Nanobody variants against ribosomal silencing factor RsfS

The target is ribosomal silencing factor RsfS from Tissierellia: MEKVELTGKLKIIDQSAEAKGGADIQVLDIRQMTSIADYFVIVSGNSTPQLNAIAEEIEDNMAEAGYETYHHEGNGMSRWIVLDYGDIIVHIFHREMREFYNLERLWTQDFKEETE

The binder, numbered sequentially rather than by an antibody scheme, starts as this nanobody: EVQLVESGGGVVQPGGSLRLSCAASGFTSNLNFMYWYRQAAGIERELIASIGPSGNIYYVDSVKGRFTISRDNSENTMYLQMNSLRAEDTGLYYCARLDFVLSVITGEHGYWGQGTLVTVSS

In silico complex, binder last:
């Protein structure tokens, strides 16, 4: 599987999520499938406080680097948070939500097959 | 069947105003981002403004203070009020929509309208 190199905004998002225990972090290059965004970033957490912490860390570090969050939707209680940076859409899921919908297979396997 | 239909484009002089509309039909979720993009001839589409389901708004710097995005969820319609138009605003204006629940569940990455032409010329 070819990995996307993380620079700029993507590196900040990845490091921020890892710092708060974000799991199964995936960066999906979607430029060939849509022109709305260039990348999806998918992150899992295990609890309401952890989902909120991941989102806050991403927003704080992005803001410190000069990148404004365009939209913040959802919260840890909703088990799904979306952060919109224009060219990057960050999805933060509770693990139960991600497992229930089998989202890892849908996102990772399809992209791996297309890039290989 | 889902559909986005833009309207309101036309020819105006520099300094003029236009109001664009994007009517959305066939969508079943209110959890979406809606966008205005524009495309000048021979150039890639560029984002100019977006609005989320909670009403949060983003503008690129080149249109801040001149353009106003809004949405009416009861009419499933998004608007772009364009004031103080300039020649460089000329282009094909697209409405786009990303249903972030559907995008994750089904792998769909968004929907586009067919565009409405805005020409700013003297």
């Amino acid at each position: 599987m070819e990995k996307v190199e993380l620079t700029g905004k993507l590196k900040i998002i990845d490091q921020s999520a890892e710092a708060k225990g974000g799991a199964d972090i995936q960066v999906l290059d979607i430029r060939q499938m849509t022109s709305i965004a260039d990348y999806f970033v998918i992150v899992s957490g295990n609890s309401t406080p952890q989902l909120n912490a991941i989102a806050e860390e991403i927003e704080d570090n992005m803001a410190e680097a000069g990148y404004e969050t365009y939209h913040h939707e959802g919260n840890g209680m909703s088990r799904w948070i979306v952060l919109d940076y224009g060219d990057i859409i960050v999805h933060i899921f509770h693990r139960e939500m991600r497992e229930f919908y089998n989202l890892e297979r849908l996102w990772t396997q399809d992209f791996k097959e297309e890039t290989e | 069947e889902v559909q986005l239909v833009e309207s309101g484009g036309g020819v105006v002089q520099p300094g003029g105003s236009l109001r664009l509309s994007c009517a959305a039909s066939g969508f079943t979720s209110n959890l979406n981002f809606m966008y205005w993009y524009r495309q000048a001839a021979g150039i890639e589409r560029e984002l100019i403004a977006s609005i989320g389901p909670s009403g949060n708004i983003y503008y690129v710097d080149s249109v801040k203070g001149r353009f106003t995005i809004s949405r009416d969820n009861s009419e499933n319609t998004m608007y772009l009020q364009m004031n103080s138009l300039r020649a460089e605003d000329t282009g094909l204006y697209y409405c786009a929509r990303l249903d972030f629940v559907l995008s994750v569940i089904t792998g769909e990455h968004g929907y586009w309208g067919q565009g409405t032409l805005v020409t700013v010329s003297s």

Every structure and every effect on binding described here is a computed prediction, not a measurement.

1. What happens when G52T gives a CDR2 glycine a side chain? The substitution is predicted to be harmful, so the starting design remains the baseline. Binder Gly52 only grazes the target's His71 and Glu73, and the threonine variant cannot be placed on the target with confidence. There may be too little room for a side chain, or the loop may need glycine's backbone freedom.

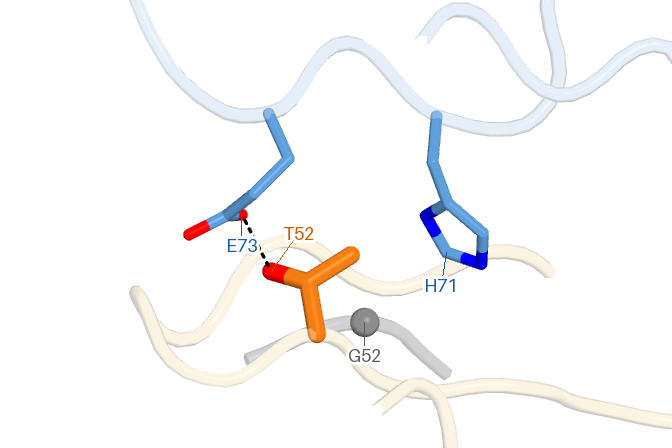
G52T beside target His71 and Glu73, with the old residue in gray, the new side chain in orange and target residues in blue. The close-ups each come from a single predicted structure, whose polar contacts are dashed; some don't hold up in repeat predictions, and the text doesn't count them.

2. How does N56R, further along CDR2, affect binding? It is predicted to be harmful and is dropped. Binder Asn56 makes a backbone hydrogen bond to target His71, whereas the arginine variant has no reliable pose. Arginine has the same backbone groups, so the trouble presumably lies in its long, charged side chain.

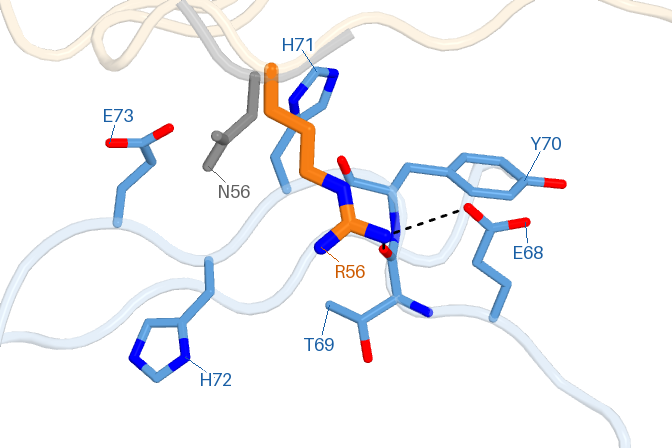
N56R with the target stretch from Glu68 to Glu73.

3. What does S54N do by exchanging a CDR2 hydroxyl for an amide? The predicted effect is harmful, and serine stays. Binder Ser54 hydrogen-bonds to Glu73 on a target strand. Asparagine can also donate hydrogen bonds, but this complex is too uncertain to show any. The shorter serine may simply hold its donor at a better distance from the carboxylate.

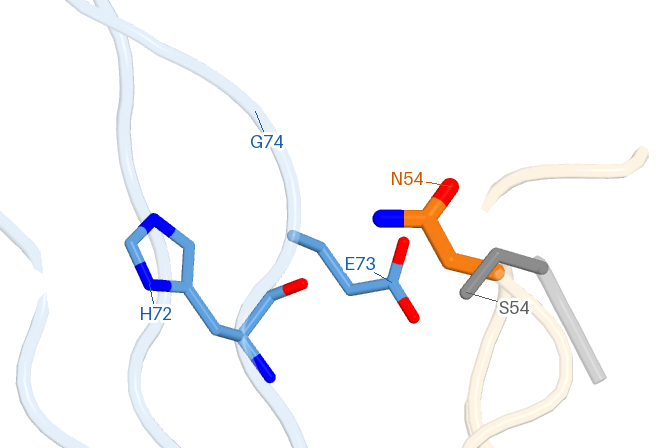
S54N laid onto the baseline pose, near target His72, Glu73 and Gly74.

4. Does it matter if R97I removes a charge at the base of CDR3? Yes, this is predicted to be harmful, and the baseline stands. Binder Arg97 has only glancing contact with target Ile36, and the variant has no dependable placement, so the contacts do not explain the result. The arginine might support the shape of the loop.

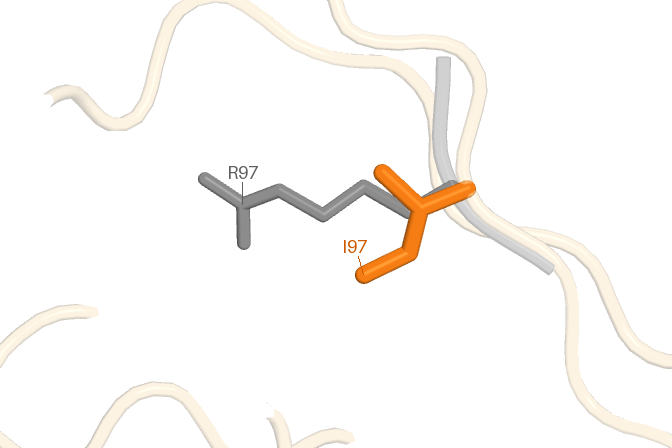
R97I, with no target residue near enough to be drawn.

5. What comes of H109L, toward the other end of CDR3? It is predicted to be helpful, and this variant becomes the baseline. Binder His109 lies against target Ile30, Met33, Phe40 and Trp107, while leucine meets Thr34, Phe40 and Trp107. Elsewhere, binder Leu31 gains contact with target Trp80, and binder Phe100 with target Phe40 and Ile89. A nonpolar side chain probably suits this largely hydrophobic patch better than a polar imidazole, and may let the loops settle more closely.

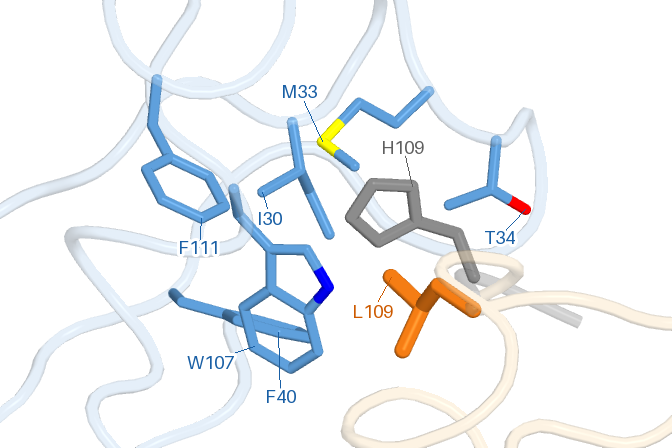
H109L among target Ile30, Met33, Thr34, Phe40, Trp107 and Phe111.

6. How does CDR3 respond when F100L replaces an aromatic ring with a branched hydrocarbon? The change is predicted to be harmful, so phenylalanine is retained. In the baseline, binder Phe100 nestles among target Phe40, Trp80, Val82, Ile89 and His91, all on strands. With leucine, no trustworthy complex emerges. Hydrophobicity alone seems insufficient here, perhaps because it takes a broad, flat ring to span these residues.

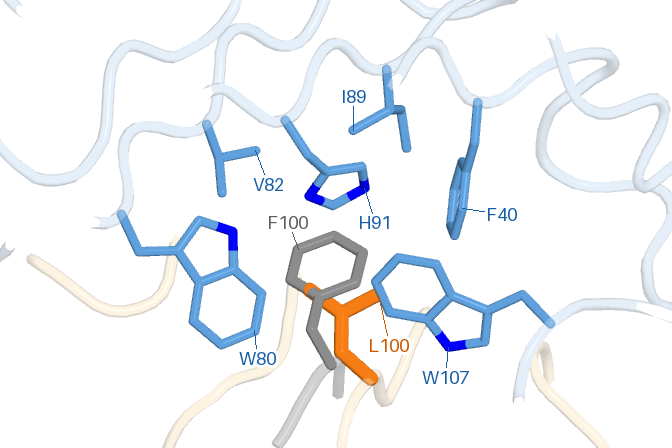
F100L facing target Phe40, Trp80, Val82, Ile89, His91 and Trp107.

7. And what about F100T at the same position? Threonine is also predicted to be harmful and is not kept. The variant's position on the target is uncertain, leaving no contacts to compare with those of the ring. Being smaller and partly polar, threonine would likely cover less of the surface around target Phe40 and Trp80 while bringing a hydroxyl into mostly nonpolar surroundings.

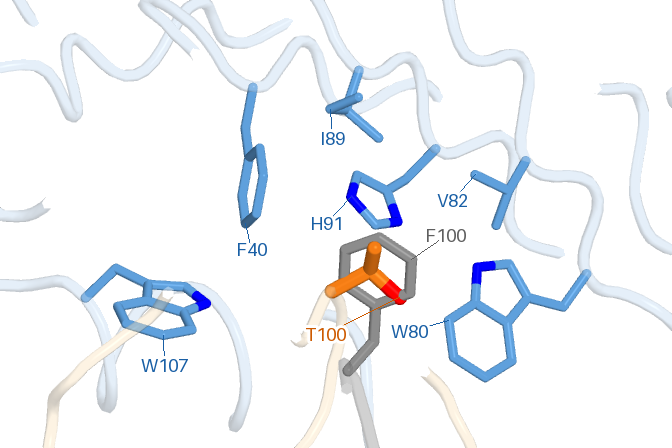
F100T with target Phe40, Trp80, Val82, Ile89, His91 and Trp107 around it.

8. What follows when N56S shortens a polar side chain in CDR2? This substitution is predicted to be helpful and joins H109L in the baseline. Binder Ser56 preserves asparagine's backbone hydrogen bond to target His71 and adds side-chain hydrogen bonds to His71 and Glu73. A compact hydroxyl appears to fit against this polar strand in a way the larger amide does not.

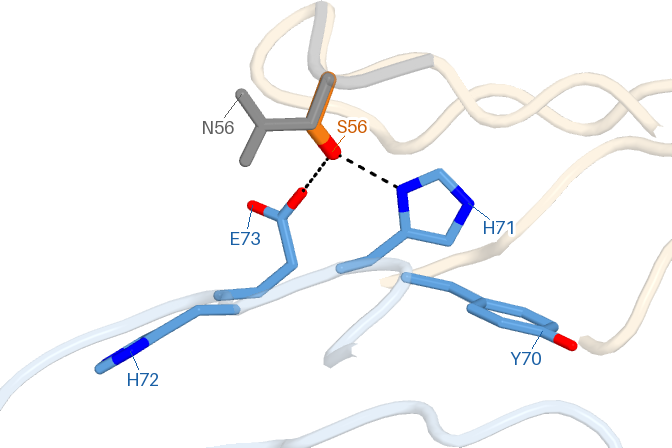
N56S alongside target Tyr70, His71, His72 and Glu73.

9. What is the effect of V101W, which puts a bulky ring into CDR3? It is predicted to be harmless but brings no gain, so valine stays. Binder Val101 rests on target Trp80, whereas the tryptophan meets target Tyr101 instead. Meanwhile, binder Phe33, Phe100 and Val104 lose contact with target Asp84, Ile89 and Leu103, respectively. The new packing may roughly offset those losses.

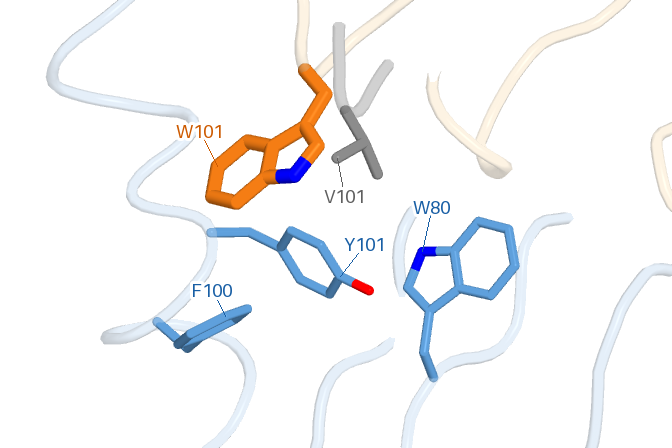
V101W near the target's Trp80, Phe100 and Tyr101.

10. Does moving a side-chain branch with L31I in CDR1 make a difference? Hardly any: the swap is predicted to be harmless, and the baseline is unchanged. Binder Leu31 touches target Trp80 and Val82, while isoleucine reaches only Trp80. This suggests that either hydrophobic shape will serve and that contact with Val82 from this position adds little.

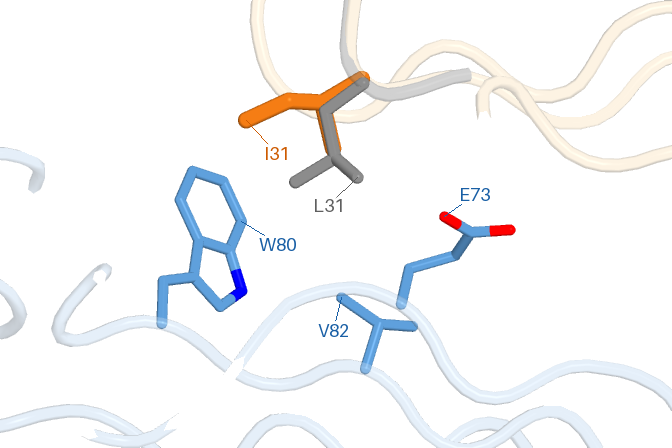
L31I next to target Glu73, Trp80 and Val82.

11. How does the nanobody fare with S50K at the start of CDR2? Lysine is predicted to be very harmful and is discarded. Binder Ser50 hydrogen-bonds to target His71, and the variant yields no convincing bound arrangement. Although target Asp84 offers a negative charge nearby, a long lysine probably cannot fit where the small hydroxyl sits.

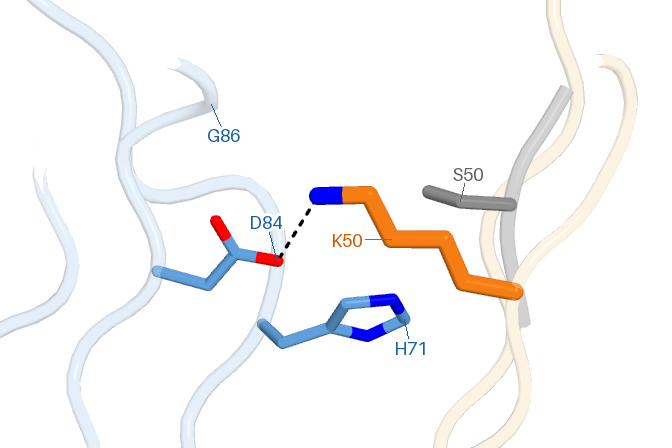
S50K with target His71, Asp84 and Gly86.

12. What if S54R brings a positive charge into the middle of CDR2? The result is predicted to be harmful, and the baseline keeps serine. The nanobody adopts a different pose, without serine's hydrogen bond to target Glu73. Binder Arg54 instead lies against target Met33 and Asp110, forms hydrogen bonds involving the backbone with Asp110, and makes a salt bridge to Glu114. These attractive local contacts apparently do not compensate for leaving the earlier arrangement. Together with S54N, this points to a preference for a small side chain here.

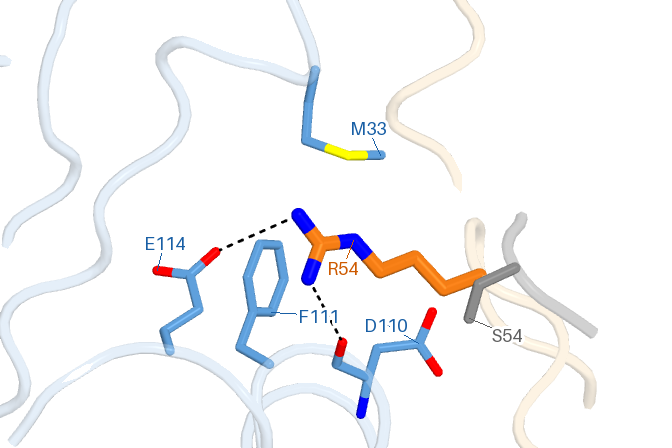
S54R with the old binder laid onto the new pose, near target Met33, Asp110, Phe111 and Glu114.

13. How does arginine do one position earlier, as P53R? Here it is predicted to be harmless, though with no advantage it is not carried forward. Binder Pro53 leans on target Glu73, and arginine makes a backbone hydrogen bond to that residue instead. Binder Leu31 also gains contact with Glu73, and binder Gly52 gains a backbone hydrogen bond to target His71. In return, binder Ser56 loses its bond to Glu73 and binder Tyr58 parts from target Glu68. The adjustments seem to cancel out.

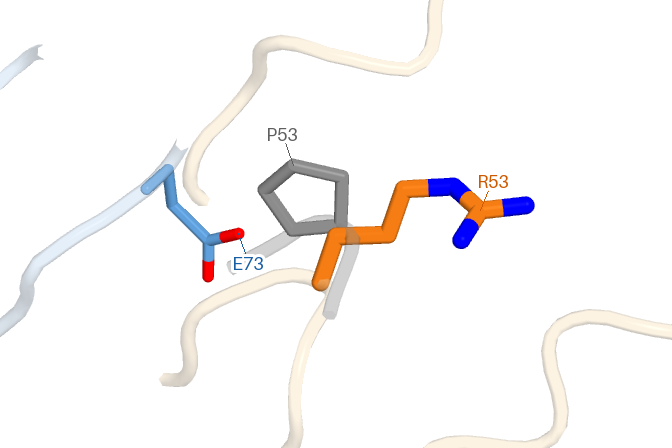
P53R beside target Glu73.

14. What happens when L98G removes a side chain early in CDR3? A very harmful effect is predicted, so leucine remains. Binder Leu98 sits against Ile36 in a target loop, while glycine makes no lasting contact. Binder Leu31 and Phe100 also come away from target Trp80, and binder Phe33 from target Asp84. Some contacts appear, from binder Leu47 to target Tyr70 and from binder Val104 to target Trp80 and Trp107, but they do not rescue the variant. Leucine probably both covers Ile36 and steadies a loop that glycine makes more flexible.

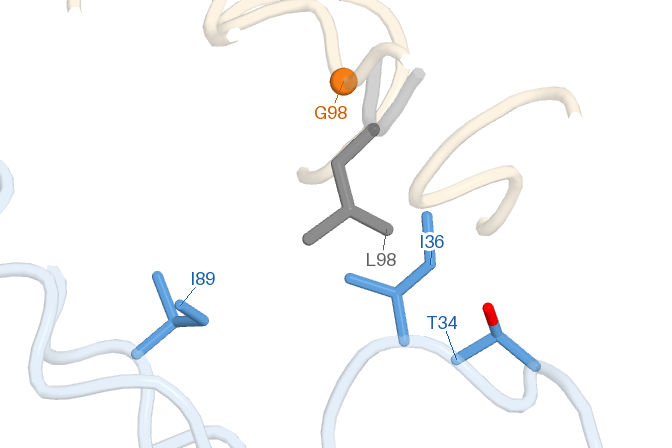
L98G near target Thr34, Ile36 and Ile89.

15. How does a compact hydrophobic residue perform in CDR3 with F100V? Valine is predicted to be harmful and is set aside. It retains phenylalanine's contacts with target Phe40, Trp80, His91 and Trp107 but misses Val82 and Ile89. Binder Tyr58 also loses its hydrogen bond to target Tyr70, although binder Leu47, Leu98 and Leu109 pick up target Tyr70, Ile89 and Ile30, respectively. With leucine, threonine and valine all falling short, this site appears to need the reach of the aromatic ring.

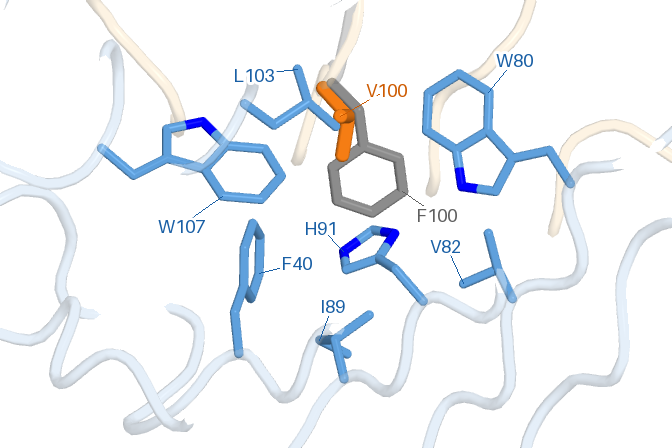
F100V among target Phe40, Trp80, Val82, Ile89, His91, Leu103 and Trp107.

16. What does G52R do by placing a long, charged side chain in CDR2? It is predicted to be very harmful, and glycine is kept. Binder Gly52 just brushes target His71 and Glu73, and the arginine variant cannot be positioned reliably. As with threonine, crowding or a distorted loop is a plausible cause. A residue can evidently matter while making very little contact.

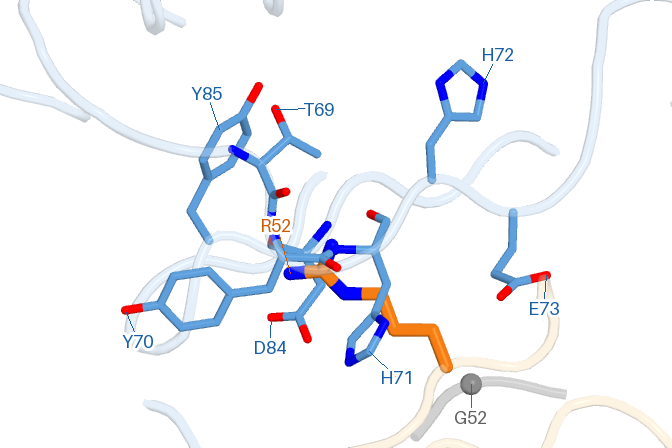
G52R laid onto the baseline pose, with target Thr69 through Glu73, Asp84 and Tyr85.

17. What results when I57A trims a hydrophobic side chain in CDR2? The substitution is predicted to be helpful and enters the baseline alongside H109L and N56S. Binder Ile57 only skims target Tyr70 and His71, and alanine keeps just a faint contact with His71. Neighboring binder Ser56 loses its hydrogen bond to target Glu73, suggesting that this bond is dispensable. The contacts do not account for the gain, though a smaller side chain might let CDR2 sit more comfortably.

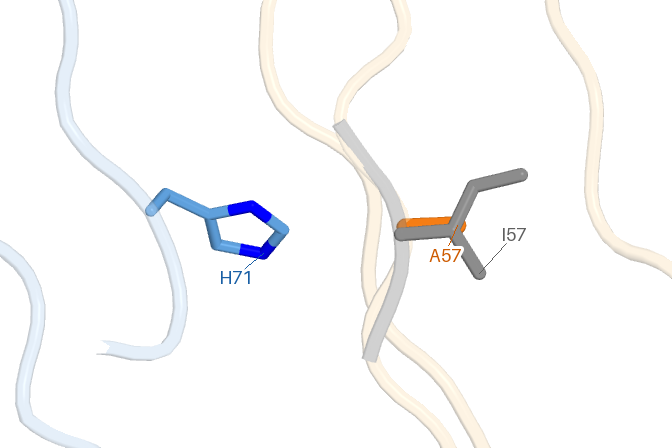
I57A beside target His71.

18. With serine now at binder position 56, what does S56R do? Arginine is again predicted to be harmful, and the baseline holds. The backbone hydrogen bond to target His71 survives, but serine's side-chain bond and packing with that residue give way to hydrogen bonds with the backbone of target Thr69 and Tyr70. Since arginine fares worse than both asparagine and serine here, a close fit at His71 seems to be worth more than a longer reach.

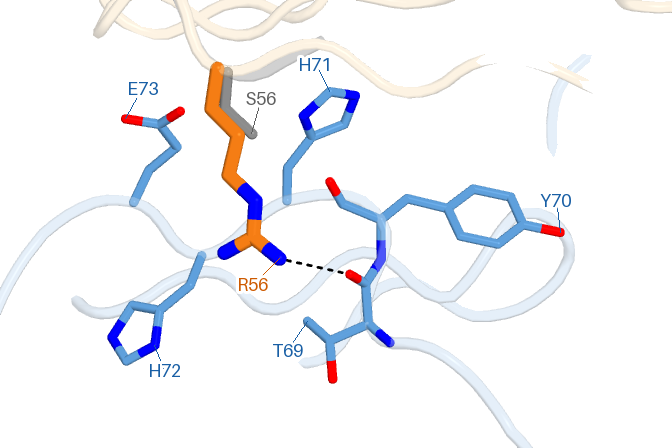
S56R along the target stretch from Thr69 to Glu73.

The best design overall carries N56S/I57A/H109L, has a confidently modelled interface and is predicted to bind far better than the start: EVQLVESGGGVVQPGGSLRLSCAASGFTSNLNFMYWYRQAAGIERELIASIGPSGSAYYVDSVKGRFTISRDNSENTMYLQMNSLRAEDTGLYYCARLDFVLSVITGELGYWGQGTLVTVSS

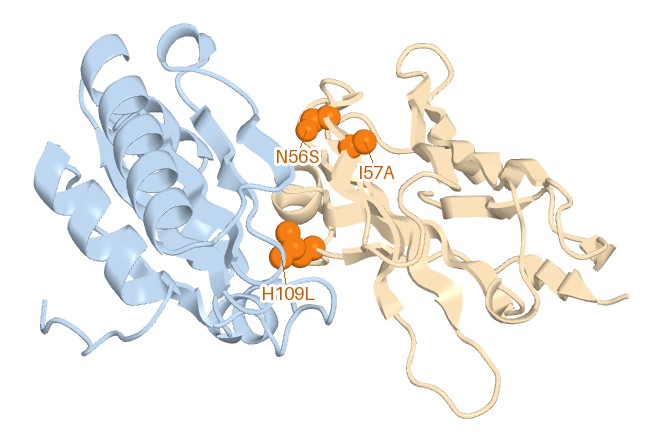
The whole final complex, with the target in pale blue, the binder in pale orange and the side chains of N56S/I57A/H109L as orange spheres.

For this target, the predictions favor a binder that brings hydrophobic side chains to one patch and small residues to the polar strand beside it. In CDR3, an aromatic Phe100 covers target Phe40, Trp80, Ile89, His91 and Trp107, and leucine is preferred to histidine at binder position 109, against target Phe40. Binder Leu98 supplies hydrophobic bulk at target Ile36, where binder Tyr35 and Trp112 also rest. Binder Phe33 and Tyr58 extend the interface over target Val82 and Tyr70, although no variant tests positions 33, 35, 58 or 112.

Along target His71 and Glu73, the predictions favor serines at binder positions 50, 54 and 56 for short hydrogen bonds, with glycine at 52 and alanine over isoleucine at 57. Binder positions 31, 53 and 101 each tolerate the substitution tried, without benefit. The changes to avoid, on these predictions, are long, positively charged side chains at binder positions 50, 52, 54 and 56, even modest enlargement at 52 or 54, smaller residues at 98 or 100, and isoleucine in place of Arg97.